# Designing a Minibinder for a Rhodococcus DUF3168 Protein

A tryptophan is the landmark of this site on the target, a DUF3168 domain-containing protein from Rhodococcus. It sits in a helix beside a glutamate and an isoleucine, among loops rich in acidic residues.

Target sequence: MTTSTPYVPGAIRQFLRSIDEYTTLCPADGIVTGDLPPGDITAPFATITAPSNYGVDPMLRRPLIQIDVWVPRWEILGGDVEPEELAWNIGDLGARLIHKARQQKFRNCTWNAEWIDGPITEVDRQRGVDLPLFRSITRFDVKVVVR

Starting minibinder, 77 residues: NHLEREIRETIEKIEFFARQLARAIRDFIEDVRELLRNGFDEAEFRRILRRFRRRATFFIEAIARYLEELARLLRNH

Here is the predicted structure of the unmutated complex.
């Protein structure tokens, strides 16, 4: 039987969803792979993507993983921290947790990650001037050993 | 049918901000109930009221702007 490369964004989603410290700031159902859901956003979201996947050895893969955190304006969210800072805080916390994680299991593989970039912040106004999303971006070099 | 799409999207925005206003009202009521359970504090009540005013003012003004836009779109229908 041929061993397949696991869906690495799914591994990161599983890891973050399992950590109460993270899900207190970014609810578990807002930690997703791919794009934001359609419609208006009323809670923090984290979207996990794999813009590249390097390596020639099928048993040792090195995908680049990007996590975007998206936080709606304060009037919608109502929290104690302004949205730009909250987006930074969630991004920074996620990066620290992922960087410290060692030999994490996911299906038929183990992974380790290195935090290599961010948080980088910006404001996304694609959903309209009344509905900005405060965004933070972090990137990781992930080593995946397939068994 | 761009005009019909714009009308639908405008109605959806009105509905969204109306839901947010309703949520802000519920949050305010719950905050006041908790304040009373913990012992009334005038400074804390003023803080709760300021937060509610900021949220409600924004949502009410957004609803008003989208209602004006809807009226403009319907004149062209």
């Amino acid at each position: 039987m041929t061993t397949s490369t696991p869906y690495v964004p799914g591994a990161i989603r599983q890891f973050l969803r399992s950590i109460d410290e993270y899900t207190t700031l970014c609810p578990a159902d807002g930690i997703v792979t791919g794009d934001l859901p359609p419609g208006d956003i009323t809670a923090p979201f984290a979207t996990i993507t794999a813009p590249s996947n390097y390596g020639v050895d099928p048993m040792l893969r090195r995908p680049l993983i990007q996590i975007d955190v998206w936080v709606p304006r304060w009037e919608i969210l109502g929290g104690d921290v302004e949205p730009e800072e909250l987006a930074w805080n969630i991004g920074d916390l996620g990066a620290r947790l992922i960087h410290k994680a060692r030999q994490q299991k996911f299906r038929n593989c183990t992974w380790n990650a290195e935090w290599i970039d961010g948080p980088i912040t910006e404001v996304d106004r694609q959903r309209g001037v009344d509905l900005p999303l405060f965004r933070s971006i972090t990137r990781f070099d992930v080593k995946v050993v397939v068994r | 049918n761009h005009l019909e799409r714009e009308i639908r999207e405008t109605i959806e925005k009105i509905e969204f901000f109306a839901r947010q206003l309703a949520r802000a009202i519920r949050d305010f009521i719950e905050d006041v109930r908790e304040l009373l359970r913990n012992g009334f504090d005038e400074a804390e009540f003023r803080r709760i009221l300021r937060r509610f005013r900021r949220r409600a003012t924004f949502f009410i003004e957004a609803i008003a702007r989208y209602l004006e836009e809807l009226a403009r779109l319907l004149r062209n229908h």

All structures and binding outcomes here are computed predictions, not measurements.

The binder's first helix lies against the target's Asp40, Thr42, Ile76 and Leu131, while its second covers the target's Arg73 through Ile76 and reaches Asp130. Each candidate is built on, and compared with, the best design so far, called the reference.

## K13D/A18T/Y66E/R75A

What happens when these swaps bring two acids to the interface? The candidate ranks far worse, and the model cannot place it reliably. The binder's Lys13 forms a salt bridge with target Asp40, and its Tyr66 hydrogen-bonds to target Asp130. Both replacements would set negative charge against negative charge, a plausible source of repulsion.

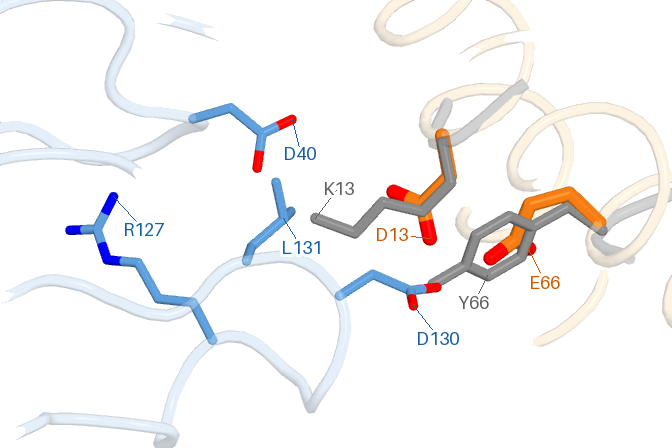
K13D/Y66E overlaid on the reference pose near target Asp40 and Asp130, with old side chains gray, new ones orange and target residues blue. Only one of the repeated predictions is pictured each time, with dashes for its possible hydrogen bonds; the text goes by what most predictions agree on, which may be fewer bonds.

## F16Y/R55D/F59Y

How do two added hydroxyls and a charge reversal fare? They are expected to hurt badly, and no dependable pose emerges. Asp55 would put an acid where the binder's arginine rests on target Trp74 and Glu75. Both original phenylalanines touch target Ile76, where hydroxyls may be costly to bury.

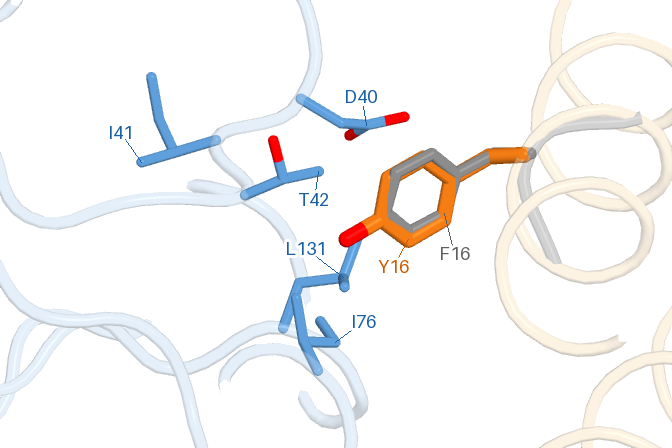
F16Y overlaid on the reference pose beside target Asp40, Thr42 and Ile76.

## F16Y/F17N/R51G/R54L

What if both helices change at neighboring contacts? Binding is far less likely, by the model, and the pose is uncertain. Polar Asn17 replaces a binder ring lying on target Leu131. Glycine and leucine replace two arginines that rest on target Trp74, and neither can supply the salt bridge from binder Arg54 to target Glu75.

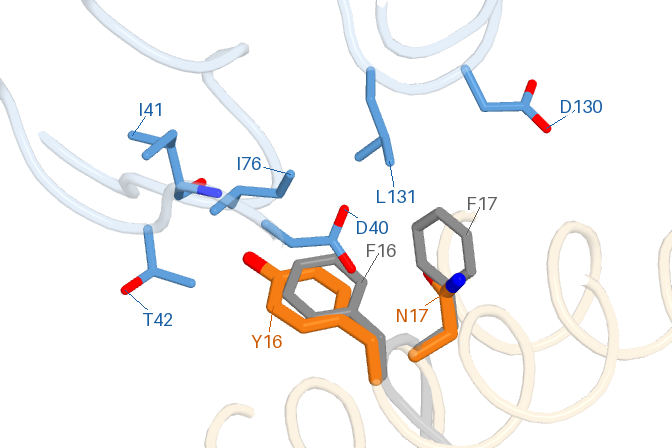
F16Y/F17N overlaid on the reference pose near target Ile76 and Leu131.

## K13R/Q20G/F58Y/A62V

Where do three modest swaps and a glycine lead? This candidate ranks worse. Binder Tyr58 hydrogen-bonds to the backbone of target Asp130, Val62 leans on that aspartate, and binder Arg51 gains a salt bridge to target Asp80. However, position 13 trades its salt bridge with target Asp40 for a backbone bond to target Arg127, and binder Tyr66 loses its hydrogen bond. Those losses, or glycine loosening the first helix, may outweigh the gains.

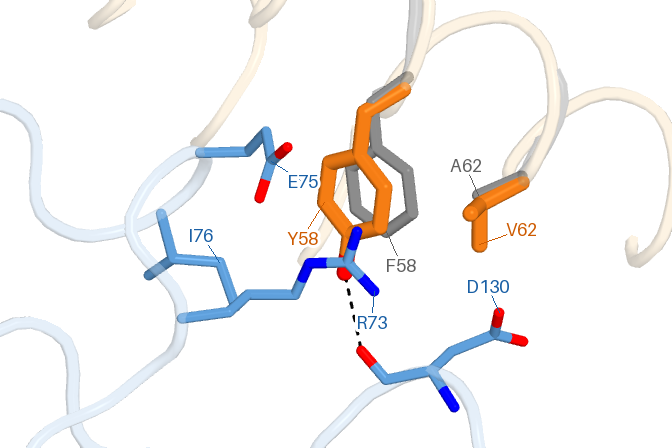
F58Y/A62V with target Arg73, Glu75 and Asp130.

## K13Y/R23L/R54K/R65K

What follows from neutralizing two basic residues and shortening two others? Predicted binding is far weaker, with no settled pose. Tyr13 lacks the charge to pair with target Asp40, and leucine's side chain cannot replace binder Arg23's hydrogen bond to the target's Ile76 backbone. The lysines stay positive but offer fewer hydrogen-bond donors than arginine.

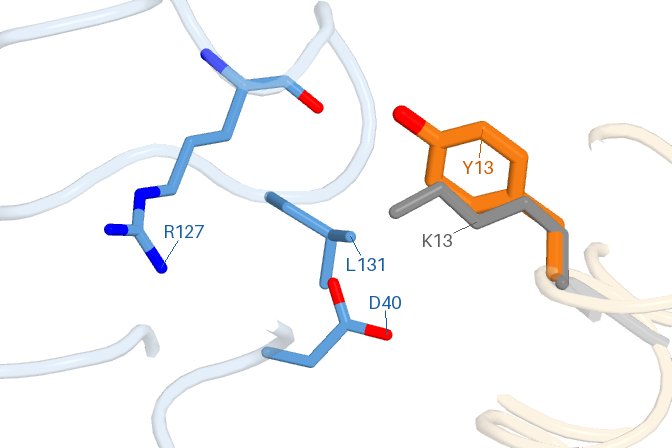
K13Y overlaid on the reference pose near target Asp40 and Leu131.

## K13Q/A22G/F58Y

How does glutamine at binder position 13 do in this company? The candidate ranks far worse, and its placement is unreliable. Glutamine cannot form the salt bridge with target Asp40, and Gly22 may destabilize the first helix. Any effect of Tyr58 cannot be separated from these.

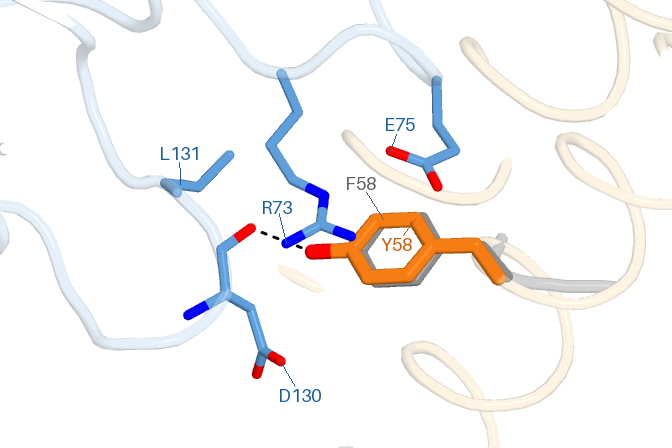
F58Y with target Arg73, Glu75 and Asp130.

## F17L/R23M/R54Y/F59R

What if a ring and a charge trade places on the second helix while the first also changes? The swaps are expected to hurt greatly, leaving no clear pose. Binder Arg59 could in principle pair with target Glu75, but it removes a ring from target Ile76. Tyr54 gives up a salt bridge, and Met23 a hydrogen-bond donor.

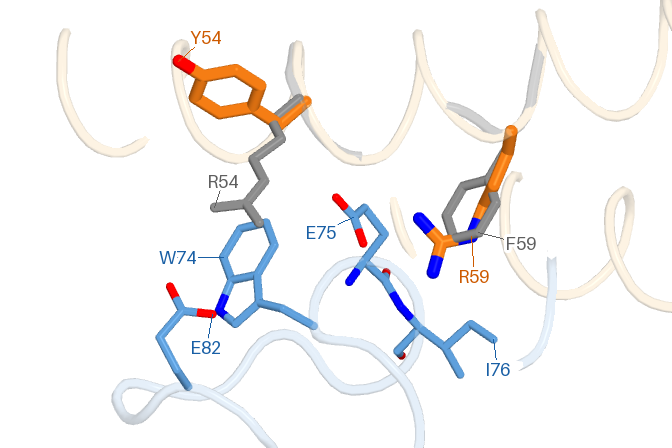
R54Y/F59R overlaid on the reference pose beside target Trp74, Glu75 and Ile76.

## K13R/L36A/R53V/I60L

What comes of keeping position 13 positive while changing three binder residues outside the interface? The result ranks far worse. Arg13 retains lysine's contacts and adds a backbone bond to target Arg127. Meanwhile, binder Arg51 loses its bond to target Gly79, and binder Arg55 its packing against target Glu75. These small losses hardly explain so large a drop; the other swaps may disturb the binder's own fold.

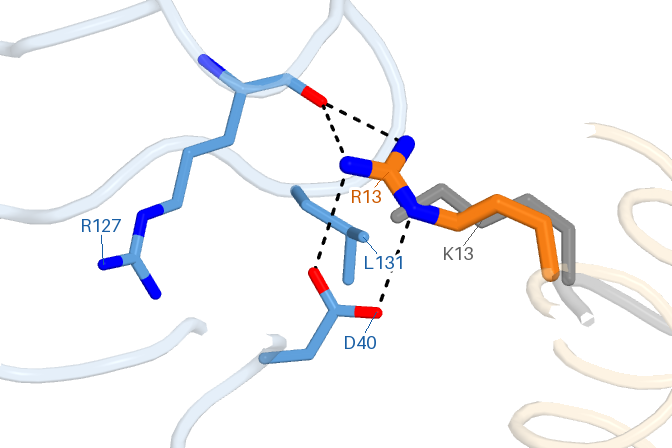
K13R with target Asp40, Arg127 and Leu131.

## R51Y/R54S/R55W

Does target Trp74 prefer aromatic neighbors or arginines? With these swaps the design is far less likely to bind, by the model, which finds no convincing pose. All three binder arginines lie against the tryptophan while also making polar contacts with target Glu75 or Gly79. Two rings and a serine probably cannot do both jobs on this acidic surface.

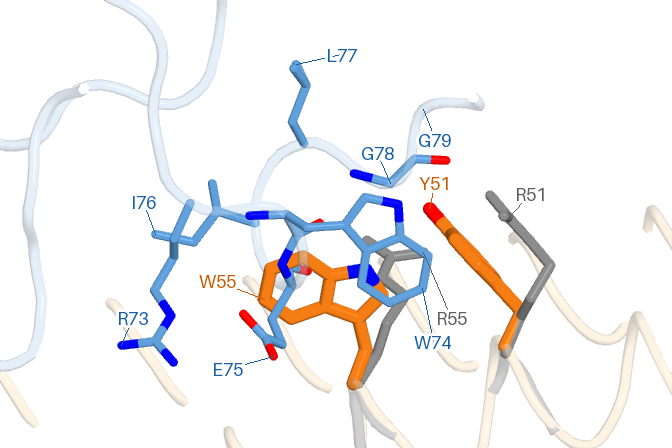
R55W/R51Y overlaid on the reference pose around target Trp74, Glu75 and Gly79.

## E30R/A62V/Y66K/N76Q

How does the design respond to new side chains facing target Asp130? It ranks better and becomes the reference, carrying all four swaps forward. Binder Val62 packs against Asp130, where alanine makes no lasting contact, while Lys66 only grazes it in place of tyrosine's hydrogen bond. Arg30 and Gln76 stay off the target. Valine's bulk or the added positive charge may help, though A62V also appears in an earlier candidate that ranks worse.

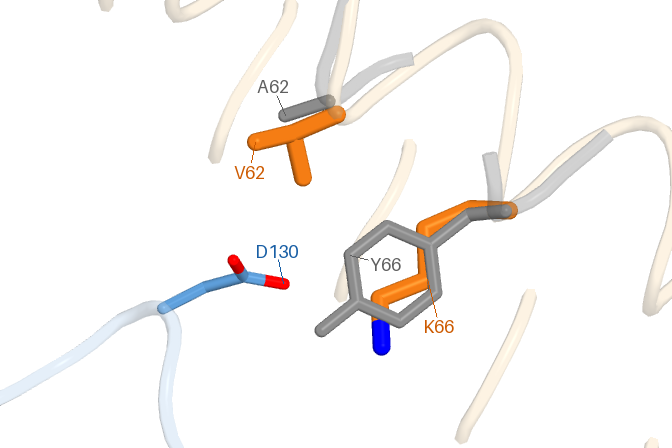
Y66K/A62V beside target Asp130.

## K13I/F16L/R51S/F59L

What do aliphatic side chains and a serine offer in place of rings and charges? The candidate is predicted to bind far more weakly, and its position is unresolved. The leucines probably cover target Ile76 less fully than the phenylalanines. Binder Ile13 cannot pair with target Asp40, and Ser51 lacks arginine's reach.

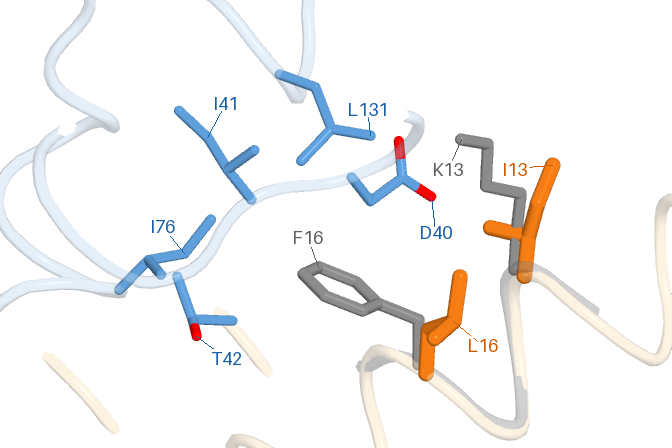
F16L/K13I overlaid on the reference pose near target Asp40, Ile76 and Leu131.

## E15Q/Q20M/E68A

What about adding a methionine and removing two acids? These swaps are expected to help, and all three enter the reference. Binder Met20 settles against target Thr42, which glutamine only brushes. The binder's Arg51 also gains a salt bridge to target Asp80, and its Arg55 a bond to the target's Ile76 backbone. Positions 15 and 68 make no lasting contact, but neutralizing them may ease repulsion from the acidic site. No swap earns the credit alone.

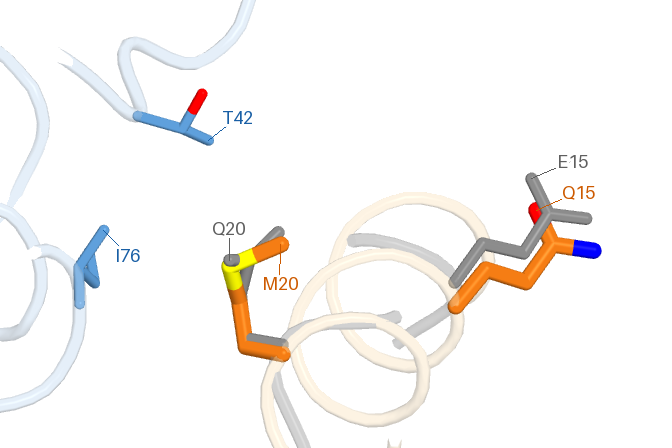
Q20M/E15Q with target Thr42 and Ile76.

## K13R/R30E/V62A/Q76H

What happens when two reversions accompany Arg13 and His76? The candidate ranks worse. Binder Arg13 keeps lysine's contacts, but Ala62 no longer touches target Asp130, and Glu30 restores a negative charge away from the interface. Either reversion could contribute.

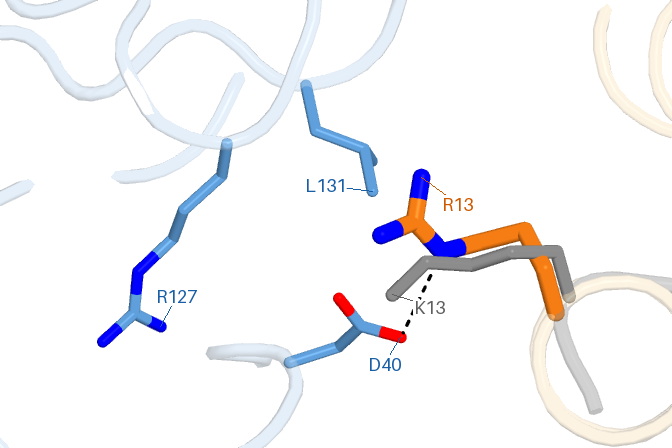
K13R beside target Asp40, Arg127 and Leu131.

## K13G/R23K/D41S

How do three smaller side chains compare? Predicted binding is weaker. Binder Gly13 loses target Asp40 and Leu131, while Lys23 and Arg55 of the binder lack the former bonds to the target's Ile76 backbone. Binder Arg19 now pairs with Asp40, and Met20 shifts from target Thr42 to Ile76, apparently without making up the difference. Ser41, in the binder's loop, stays clear of the target.

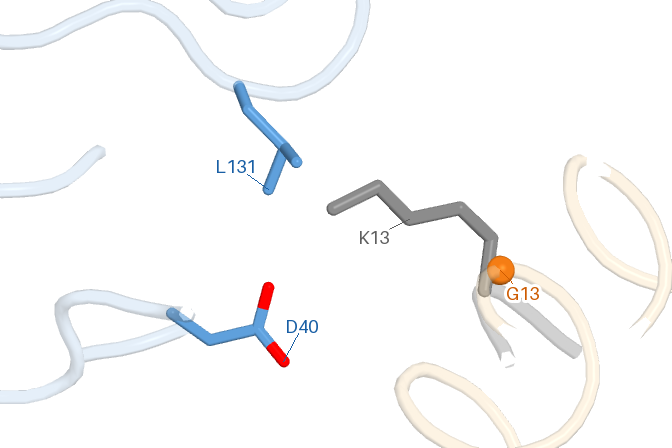
K13G with target Asp40 and Leu131.

## R51Y/F58Q/F59Y/R65H

What if the second helix presents polar, largely neutral groups? This version ranks far worse and has no trustworthy pose. It removes the binder charges that pair with target Asp80 and Asp130, along with the ring lying across target Arg73 and Glu75. Hydrogen-bonding ability alone seems a poor substitute.

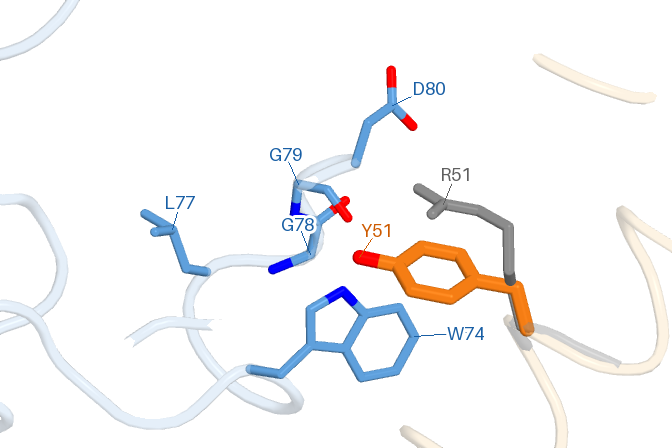
R51Y overlaid on the reference pose near target Trp74, Gly79 and Asp80.

## R54Q/F58Q/F59W/R65K

How does a larger ring fare alongside two glutamines and a lysine? By the model, binding is far less likely, and no firm placement results. Binder Gln54 cannot keep arginine's salt bridges to target Glu75 and Glu82, Gln58 sacrifices aromatic packing, and Trp59 may crowd target Ile76.

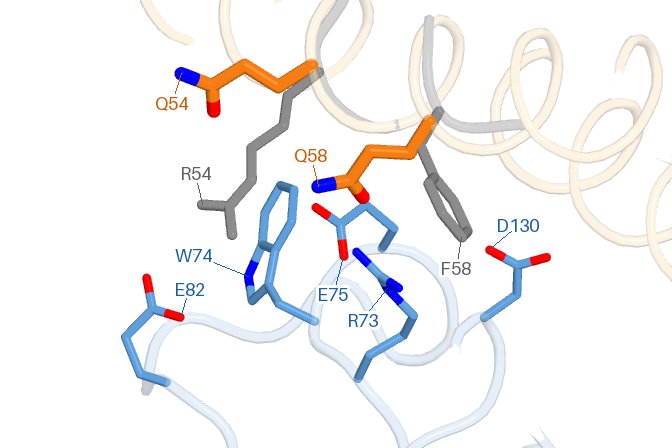
F58Q/R54Q overlaid on the reference pose near target Arg73, Glu75 and Glu82.

## E15Q/Q20M/E30R/A62V/Y66K/E68A/N76Q

The best design overall combines these seven swaps. It ranks better than the start, and its interface is predicted with confidence.

Final sequence: NHLEREIRETIEKIQFFARMLARAIRDFIRDVRELLRNGFDEAEFRRILRRFRRRATFFIEVIARKLAELARLLRQH

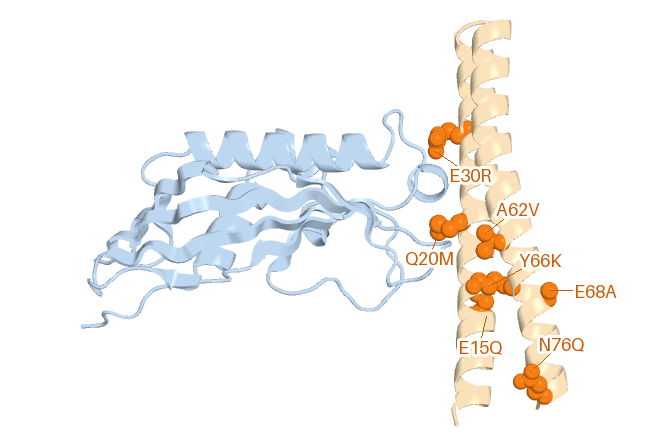
The final complex, with the target pale blue, the binder pale orange and side chains that differ from the start as orange spheres.

What, then, does this target want? The predictions favor arginines at binder positions 51, 54 and 55, which pack around target Trp74 and between them bond to its neighboring acids and backbone. They favor phenylalanines at 16, 17, 58 and 59, covering the target's Ile76, Leu131 and nearby side chains. Binder Lys13 and Arg65 pair with target Asp40 and Asp130, and binder Arg23 holds the target's Ile76 backbone.

Improvements come with added packing from Met20 and Val62 and a less negative binder overall. The predictions disfavor acids facing the target's acids, glycine within the helices, and replacement of Lys13 or the central arginines and rings. Because every candidate carries several swaps, each of these preferences remains an inference.